Side-chain edits in an antibody Fv modelled against a NEDD8 family protein

The target, a NEDD8 family protein, had the sequence: MQIKVKTLTGRDMPLDVEPQDKIIRIKEMMEEKEGISPAQQRLIFNGSQLNDDQTVQEAGIQAGASLHLVLTLRGGN

The starting Fv had the sequences: VH: QVQLQESGPGLVKPSETLSLTCSVSGASIDVYFDIWIRQPAGKGLEWIGRFFFSGDTNYNPSLRSRVTMSVDTSKNQFSLKLTSVTAADTAVYYCARHVLPRYSDGLKDYWGQGTLVTVSS VL: DIQMTQSPATLSASVGDRVSITCRASQSVGNYLAWYQQKPGKAPKLLIYKGSSLQSGVPSRFSGSGSGSEFTLTISSLQPDDFAIYYCQQSLNNIYTFGQGTKVEIK

Folding the sequences together gives this model.
């Protein structure tokens, strides 16, 4: 099924995922596209941060879902 | 620590626009949502709208045609406008900020003290 | 719109009682449900998020259970500080809906 991952710059990144895929897999796909390690990624859906160990199905993600990708900056200032 | 304070007119005439501002003090260096909620006297909570810090906004469908939220990041403020008010819009209005901590799947829940807005002739 | 219905509307109880409040959604909301406590003249306070996760700083006598369309907030041993109004709130598809509230009052 196709979902969208929206970056902070407003760009929508379409991804093809399956219900049994874990959230970490989505972060790995974004790493392939954007070069940012999964450890630096936060995925936000329905007002909540998603856990790496959740499946797409467990998170309630359906076709056409829009996730927000936010990056975790190391060490702050 | 994060603190929120609602401000705006306590009395609004029917058919006019209700305008409120939430001032946020304290640093929020994480992902957050800015939220407006209202509560008529003796009644339950009603969500008005939510602004995601990156720009996305969602509104209560029953209020969508009359509601606008805006943000002034330079002043660390977010605002509510509700147009064409009637007596049914009389309520205590709360602003809130929900912060998603970087290293947790939880959230931090900050609320203003609430401000009463009365719609009366 | 997803409707959230709480029961009971009012619950009279004594200190030490185990109490439960039920919240039903008109359609499945997955685990996107939160519970709030509100005392007179005060803003609401988050107790439970994602159906069953306890908010930091909230006593462990509070617990949430359920998923989909039916959820329960349980207070295992009611304390004087727990007499308040409780609200459930769903957040599916970034649209929030509160239940009508349950008042827990002194018997």
């Amino acid at each position: 099924m196709q979902i969208k991952v929206k970056t902070l710059t407003g760009r929508d990144m379409p991804l093809d995922v399956e219900p049994q895929d874990k959230i970490i897999r989505i972060k790995e796909m974004m790493e392939e596209k954007e070069g940012i390690s999964p450890a630096q990624q936060r995925l936000i859906f329905n007002g909540s941060q998603l856990n790496d160990d959740q499946t797409v199905q467990e998170a309630g993600i359906q076709a056409g879902a829009s996730l927000h990708l936010v990056l975790t900056l190391r060490g702050g200032n | 620590q994060v603190q929120l304070q609602e401000s705006g007119p306590g009395l609004v005439k029917p058919s006019e626009t209700l305008s409120l501002t939430c001032s946020v003090s304290g640093a929020s260096i994480d992902v957050y949502f800015d939220i407006w909620i209202r509560q008529p006297a003796g009644k339950g909570l009603e969500w008005i709208g939510r602004f995601f810090f990156s720009g996305d906004t969602n509104y209560n469908p029953s209020l969508r045609s009359r509601v606008t939220m805006s943000v002034d990041t330079s002043k660390n403020q977010f605002s509510l406008k509700l147009t064409s008010v009637t007596a049914a819009d009389t309520a205590v209005y709360y602003c809130a900020r929900h912060v998603l901590p970087r290293y947790s799947d939880g959230l931090k829940d900050y609320w203003g003290q609430g401000t009463l807005v009365t719609v009366s002739s | 719109d997803i409707q959230m219905t709480q029961s009971p509307a009012t619950l009279s109880a004594s200190v030490g009682d185990r109490v439960s409040i039920t919240c039903r959604a008109s359609q499945s909301v997955g685990n996107y449900l939160a519970w709030y406590q509100q005392k007179p003249g005060k803003a609401p306070k988050l107790l439970i998020y994602k159906g069953s996760s306890l908010q930091s700083g909230v006593p462990s006598r509070f617990s949430g259970s359920g998923s989909g369309s039916e959820f329960t907030l349980t207070i295992s041993s009611l304390q004087p500080d727990d007499f308040a109004i409780y609200y459930c709130q769903q957040s599916l598809n970034n649209i929030y809906t509160f239940g009508q509230g349950t008042k827990v009052e002194i018997k």

The site centred on the target's β-sheet face, where Ile44, His68 and Val70 formed a largely hydrophobic patch bordered by Lys6 and Arg42. VH covered this patch, while VL met the adjacent loops around Asn46 and Ala59. Numbering is sequential along each chain; binder residues are marked VH or VL, and unmarked residues belong to the target. All structures and outcomes were computed, and none was confirmed by experiment.

The first step was VH R102Q, and its predicted binding outlook was neutral. In CDR-H3, VH Arg102 had rested against Thr72. Glutamine kept that contact and added Arg42, suggesting that the positive charge was dispensable. The starting design was retained.

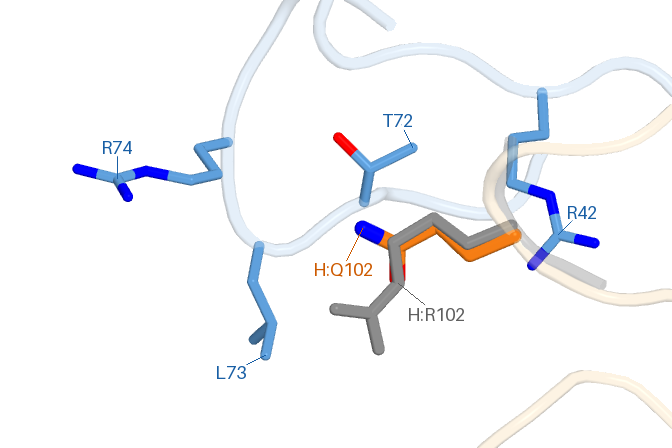
VH R102Q beside Arg42, Thr72 and Arg74, with the old side chain gray, the new one orange and target residues blue. Throughout, dashed lines are the polar contacts of just the one model drawn; only those that persist from model to model count as bonds in the text.

When VH F33D+R102E was assessed, the binder was predicted to fall far below the starting design. VH Phe33 in CDR-H1 had covered Ile44 and Gly47, and VH Arg102 had met Thr72, but the variant could not be placed reliably. A carboxylate against hydrophobic Ile44 was a plausible liability, although this step alone could not separate the edits.

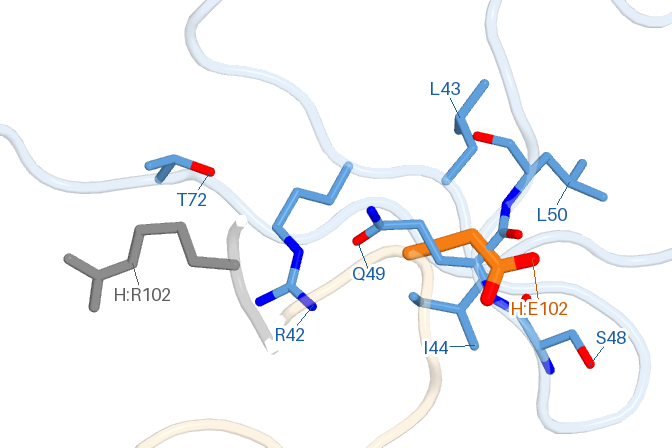
VH R102E near Arg42, Gln49 and Thr72, with the variant laid onto the earlier design's pose.

With VH L100Y, predicted binding suffered. VH Leu100 in CDR-H3 had set its side chain against Ile44 and hydrogen-bonded through its backbone to Arg42. The tyrosine variant had no dependable binding mode, perhaps because a long, rigid ring fitted poorly where the branched leucine had sat.

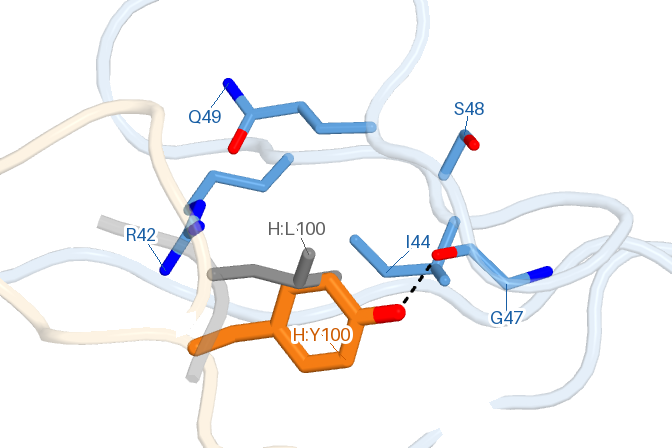
VH L100Y beside Arg42, Ile44 and Gly47.

For VH R102E alone, the computed outlook was neutral. Where arginine had met only Thr72, glutamate also reached Arg42 and Arg74, forming a salt bridge with Arg74 and a hydrogen bond to its backbone. These complementary contacts brought no clear gain, so the edit was not kept. Its tolerance did, however, point to VH F33D as the likely cause of the earlier pair's loss.

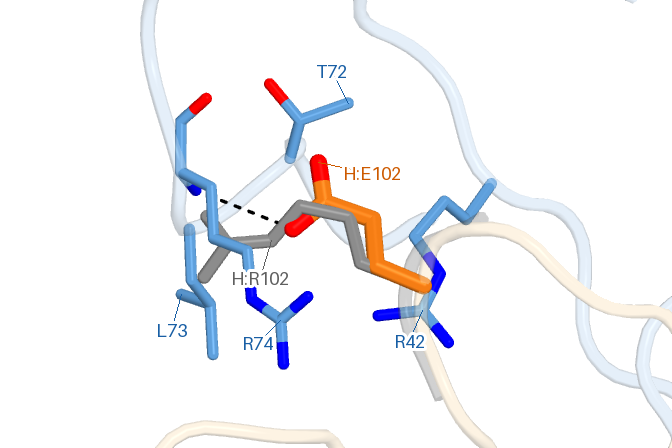
VH R102E beside Arg42, Thr72 and Arg74.

Assessed next, VH D105N was predicted to perform like the starting design. The amide preserved the hydrogen bond from this CDR-H3 position to Asn51, which apparently needed no charge. VH Leu100 gained contact with Ser48, while VH Ser104 lost its backbone hydrogen bond to Gln49. The edit was set aside.

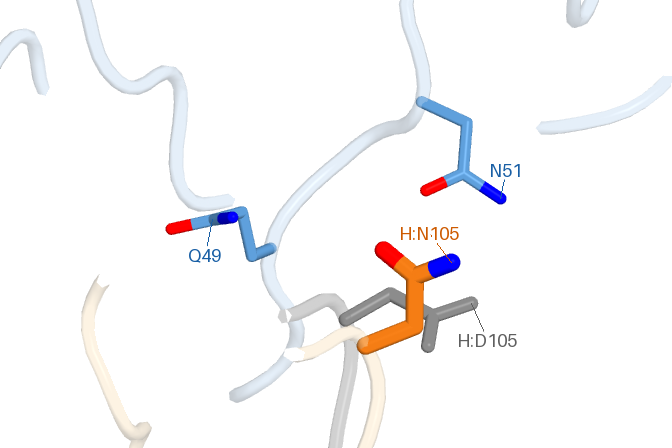
VH D105N beside Gln49 and Asn51.

In the case of VL L92N, predicted binding improved. VL Leu92 in CDR-L3 had only grazed Asn46, whereas asparagine hydrogen-bonded to it, and VH Leu100 also gained contact with Ser48. An amide, able to donate and accept hydrogen bonds, probably suited this polar loop better than a hydrocarbon. The variant became the best design so far.

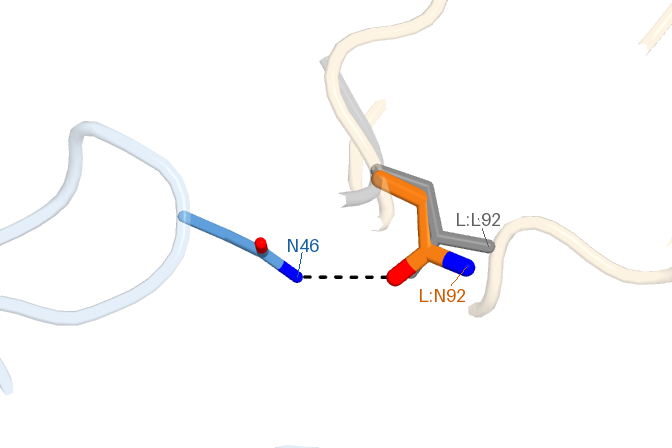
VL L92N beside Asn46.

The predicted outlook for VL Y32K was strongly negative. VL Tyr32 in CDR-L1 had lain against Phe45, Asn46 and Ala59 and hydrogen-bonded to the Ala59 backbone. With lysine, the model found no convincing arrangement of the complex. A flexible, charged chain probably could not replace the broad ring and its well-placed hydroxyl.

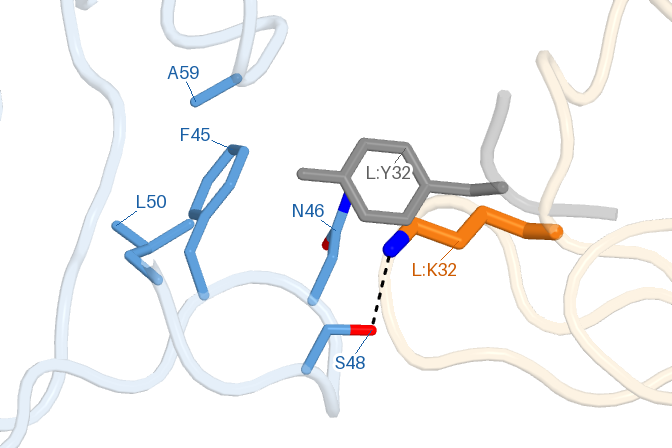
VL Y32K beside Phe45, Asn46 and Ala59.

On assessment, VL S91G+Y96W was predicted to outperform the best design so far, and both CDR-L3 edits were carried forward. VL Gly91 only skirted Asn46, as serine had, and neither tyrosine nor tryptophan at VL position 96 held a consistent target contact. The contacts therefore did not explain the gain. A change in loop shape or VH–VL packing was possible, but neither edit could be credited individually.

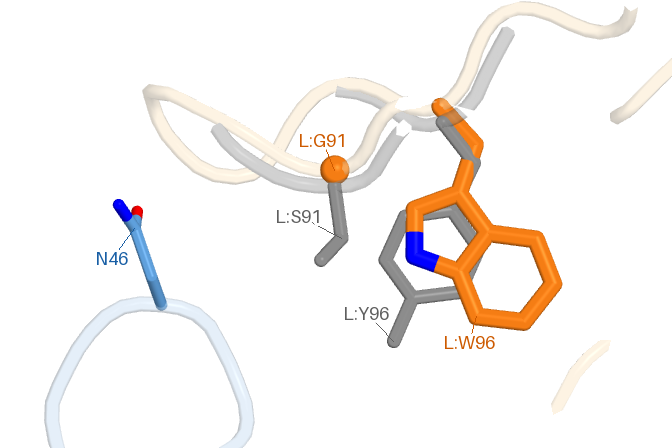
VL S91G+Y96W shown with Asn46.

With VH D56E, predicted binding was essentially unaffected. VH Asp56 in CDR-H2 had formed a salt bridge with Lys6 while contacting and hydrogen-bonding to His68. The longer glutamate preserved the His68 interactions but lost the bridge; VH Phe52 also left Ile44, and VL Tyr32 left Phe45. The bridge thus seemed dispensable when an acidic group still engaged His68. Aspartate was retained.

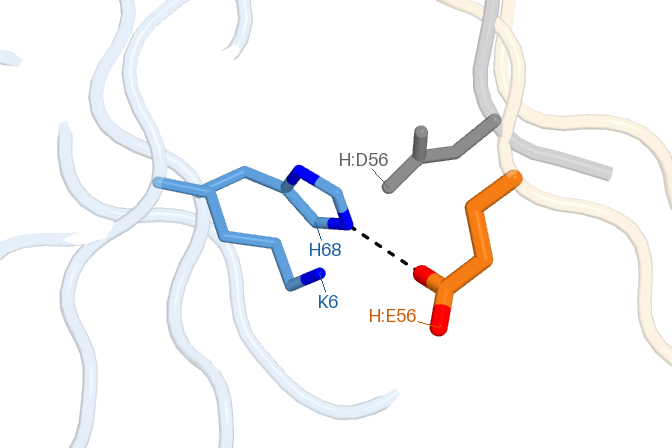
VH D56E beside Lys6 and His68.

For VH F53W+D56S, the computed outlook was sharply negative. In CDR-H2, VH Phe53 had rested on Val70 and VH Asp56 had engaged Lys6 and His68, but the variant's placement was uncertain. The larger indole may have crowded the sheet, or the short, neutral serine may have been a poor partner for His68; their effects could not be separated.

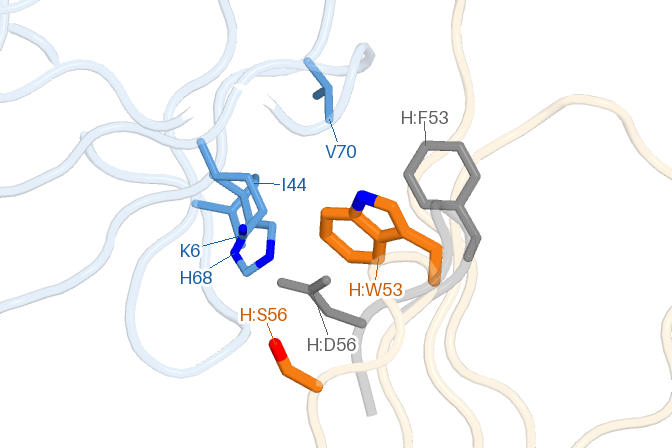
VH F53W+D56S beside Lys6, His68 and Val70.

When VH F33Y+F52Q was assessed, it was predicted to perform far below the best design so far. VH Phe33 had covered Ile44 and Gly47, and VH Phe52 in CDR-H2 had spanned Ile44, His68 and Val70. No trustworthy complex emerged. Both edits brought polar groups to the hydrophobic patch, so either might have been responsible.

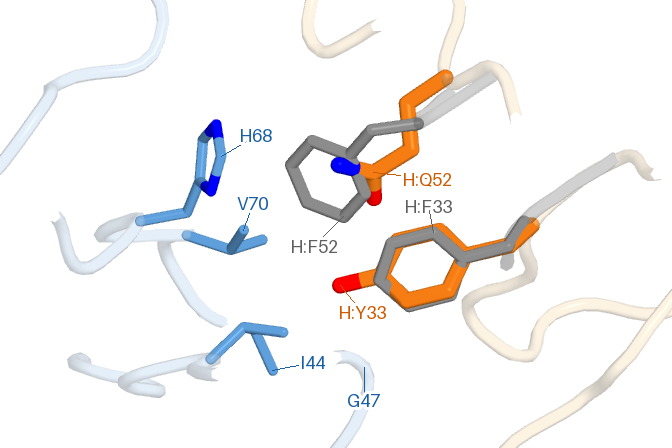
VH F33Y+F52Q near Ile44, Gly47, His68 and Val70, with the variant laid onto the earlier design's pose.

With VH F52Q alone, predicted binding suffered severely. Glutamine merely brushed His68, giving up the ring's coverage of Ile44 and Val70. VH Phe53 and VH Ser54 picked up His68, but VH Val31 lost Arg42, VH Phe33 lost Ile44 and VH Asp56 lost its hydrogen bond to His68. The ring appeared to help seat its neighbours. This edit sufficed for a large loss, leaving the effect of VH F33Y unresolved.

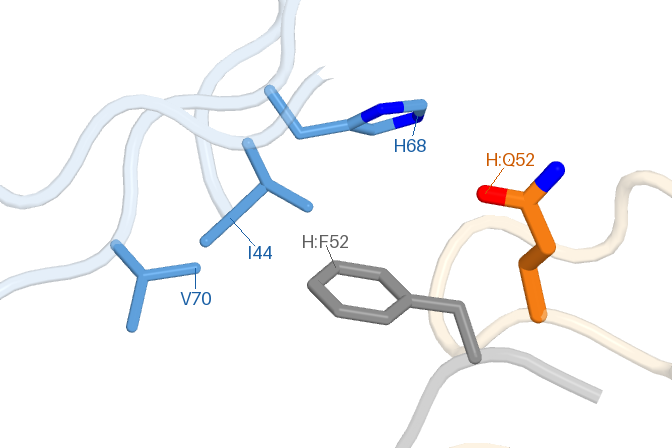
VH F52Q beside Ile44, His68 and Val70.

The predicted outlook for VH D56Y was strongly negative. Aspartate had engaged both Lys6 and His68, whereas the tyrosine variant could not be positioned with confidence. Since glutamate had been tolerated, the likely difficulty was the ring's bulk, the missing negative charge, or both.

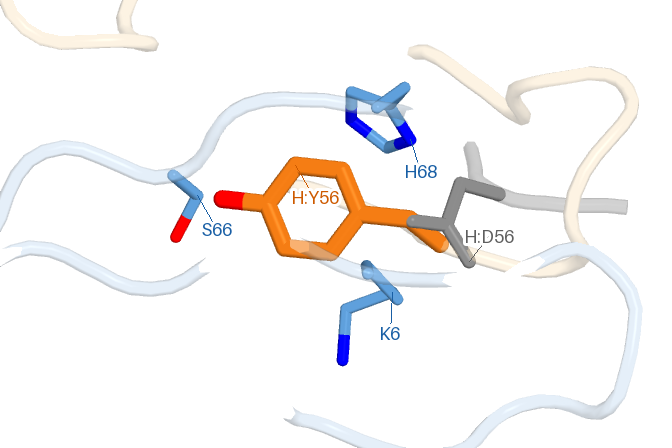
VH D56Y beside Lys6, Ser66 and His68.

Assessed next, VL G30Y was predicted to outperform the best design so far. VL Gly30 in CDR-L1, lacking a side chain, had made no lasting target contact. Tyrosine reached Gly60 and hydrogen-bonded to Gln62, probably helping by extending the interface onto an unused loop surface. The edit was carried forward.

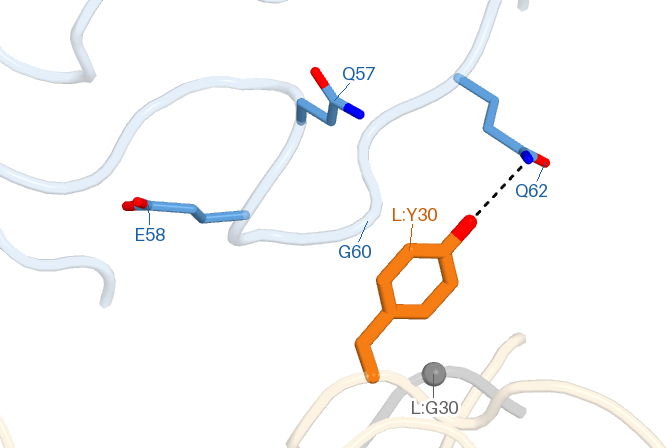
VL G30Y beside Glu58, Gly60 and Gln62.

In the case of VH L100Y plus VL Y30Q, predicted binding fell steeply. VL Gln30 kept the Gly60 contact but lost the hydrogen bond to Gln62. VH Tyr100 met Arg42 and Ile44 and hydrogen-bonded to the Gly47 backbone, but lacked leucine's Ser48 contact and backbone bond to Arg42. Despite new contacts from VH Ser54 and VH Arg102, VH Val31 lost Arg42 and VH Phe33 lost Ile44. The result agreed with the earlier loss from VH L100Y, although the VL edit's share remained unknown.

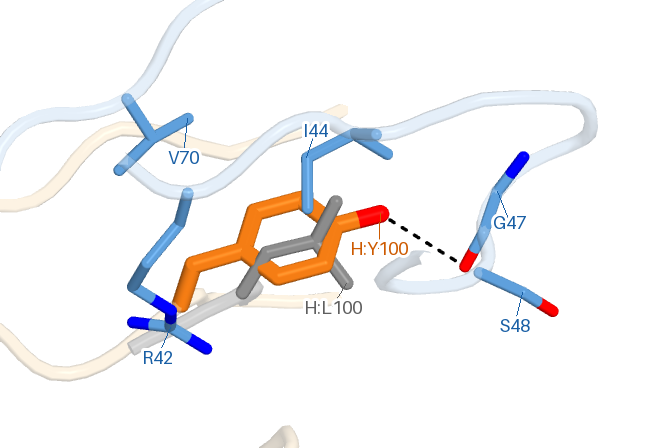
VH L100Y near Arg42, Ile44, Gly47 and Ser48, with the old binder laid onto the new pose.

For VL Y32D, the computed outlook was markedly negative. Aspartate hydrogen-bonded to Asn46 but gave up the ring's packing and its bond to the Ala59 backbone. VH Tyr103 gained contact with Arg74, while VH Val31 lost Arg42. As both charges had now fared badly here, the likely requirement was tyrosine's shape and reach.

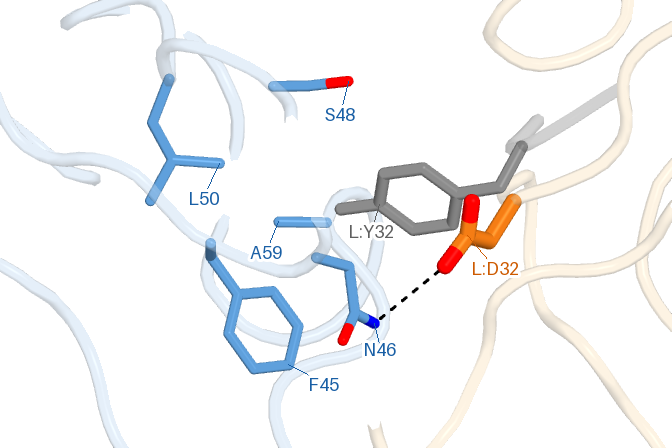
VL Y32D beside Phe45, Asn46 and Ala59.

On assessment, VH D30Q+D56T was predicted to fall well below the best design so far. VH Asp30 in CDR-H1 had by then lost its initial salt bridge with Arg42, and glutamine likewise made no stable contact. VH Thr56 lost Lys6 and scarcely reached His68. VH Val31 and VH Pro101 also lost their hold on Arg42, and VH Leu100 left Ile44. The contacts implicated VH D56T, although it was not tested alone.

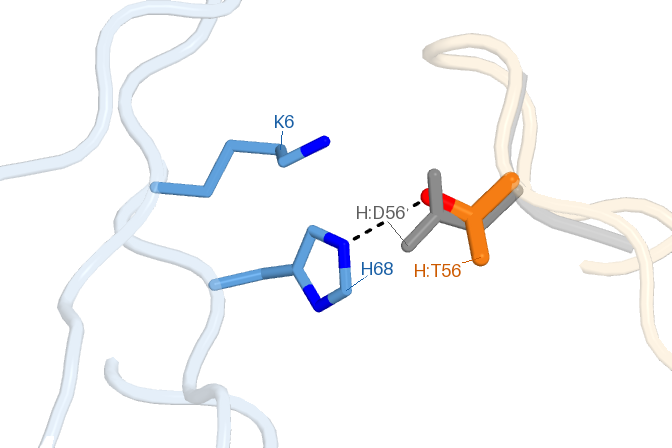
VH D56T beside Lys6 and His68.

With VH R102D, predicted binding was about the same. Arginine had been only marginally in contact with Arg42 and Thr72. Aspartate met both, forming a salt bridge with Arg42 and a hydrogen bond to the Leu73 backbone. As with glutamate, the added interactions gave no clear benefit, perhaps because they competed with water at the interface's edge. The edit was not kept.

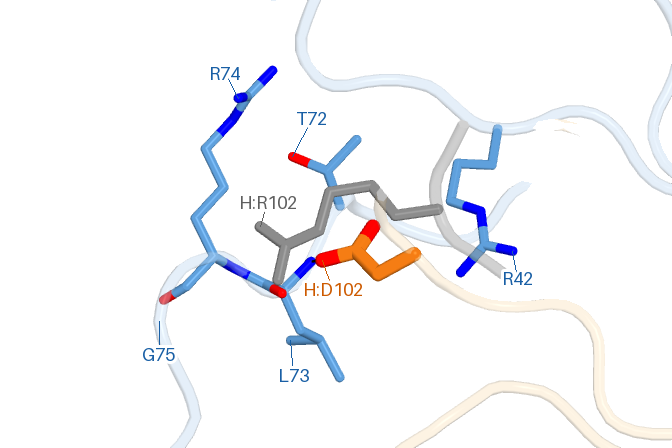
VH R102D beside Arg42, Thr72 and Leu73.

The best design overall carried VL G30Y+S91G+L92N+Y96W with VH unchanged. It had a confidently modelled interface and was predicted to bind far better than the starting Fv.

Its sequences were: VH: QVQLQESGPGLVKPSETLSLTCSVSGASIDVYFDIWIRQPAGKGLEWIGRFFFSGDTNYNPSLRSRVTMSVDTSKNQFSLKLTSVTAADTAVYYCARHVLPRYSDGLKDYWGQGTLVTVSS VL: DIQMTQSPATLSASVGDRVSITCRASQSVYNYLAWYQQKPGKAPKLLIYKGSSLQSGVPSRFSGSGSGSEFTLTISSLQPDDFAIYYCQQGNNNIWTFGQGTKVEIK

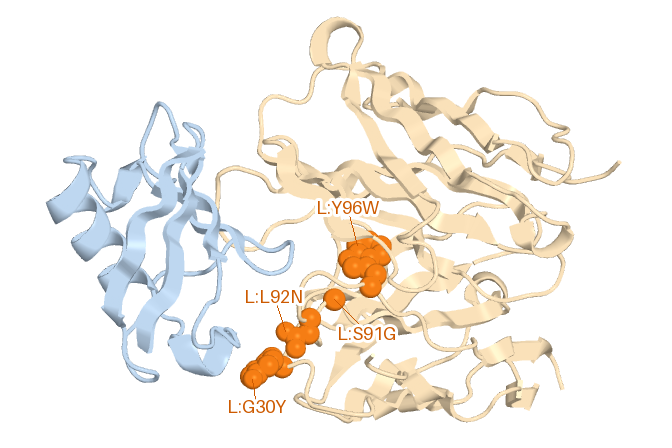
The whole final complex, with the target pale blue, the binder pale orange and side chains that differ from the start as orange spheres.

Taken together, the predictions favored hydrophobic coverage of the Ile44, His68 and Val70 patch by VH Val31, Phe33, Phe52, Phe53 and Leu100. The clearest preferences were for phenylalanine over glutamine at VH 52 and leucine over tyrosine at VH 100, where the leucine backbone also held Arg42. Beside His68 and Lys6, they favored an acidic residue at VH 56, since every variant lacking one fared far worse.

On the neighbouring loops, the predictions favored VL Tyr32 against Asn46 and Ala59, VL Tyr30 reaching Gly60 and Gln62, and VL Asn92 hydrogen-bonding to Asn46, with VL Gly91 and VL Trp96 retained as a pair. They argued against polar replacements over the hydrophobic patch, added bulk at VH 56 or VH 100, and either charge at VL 32. VH 102 and VH 105 tolerated the polar replacements tried, but new salt bridges from VH 102 offered no predicted advantage.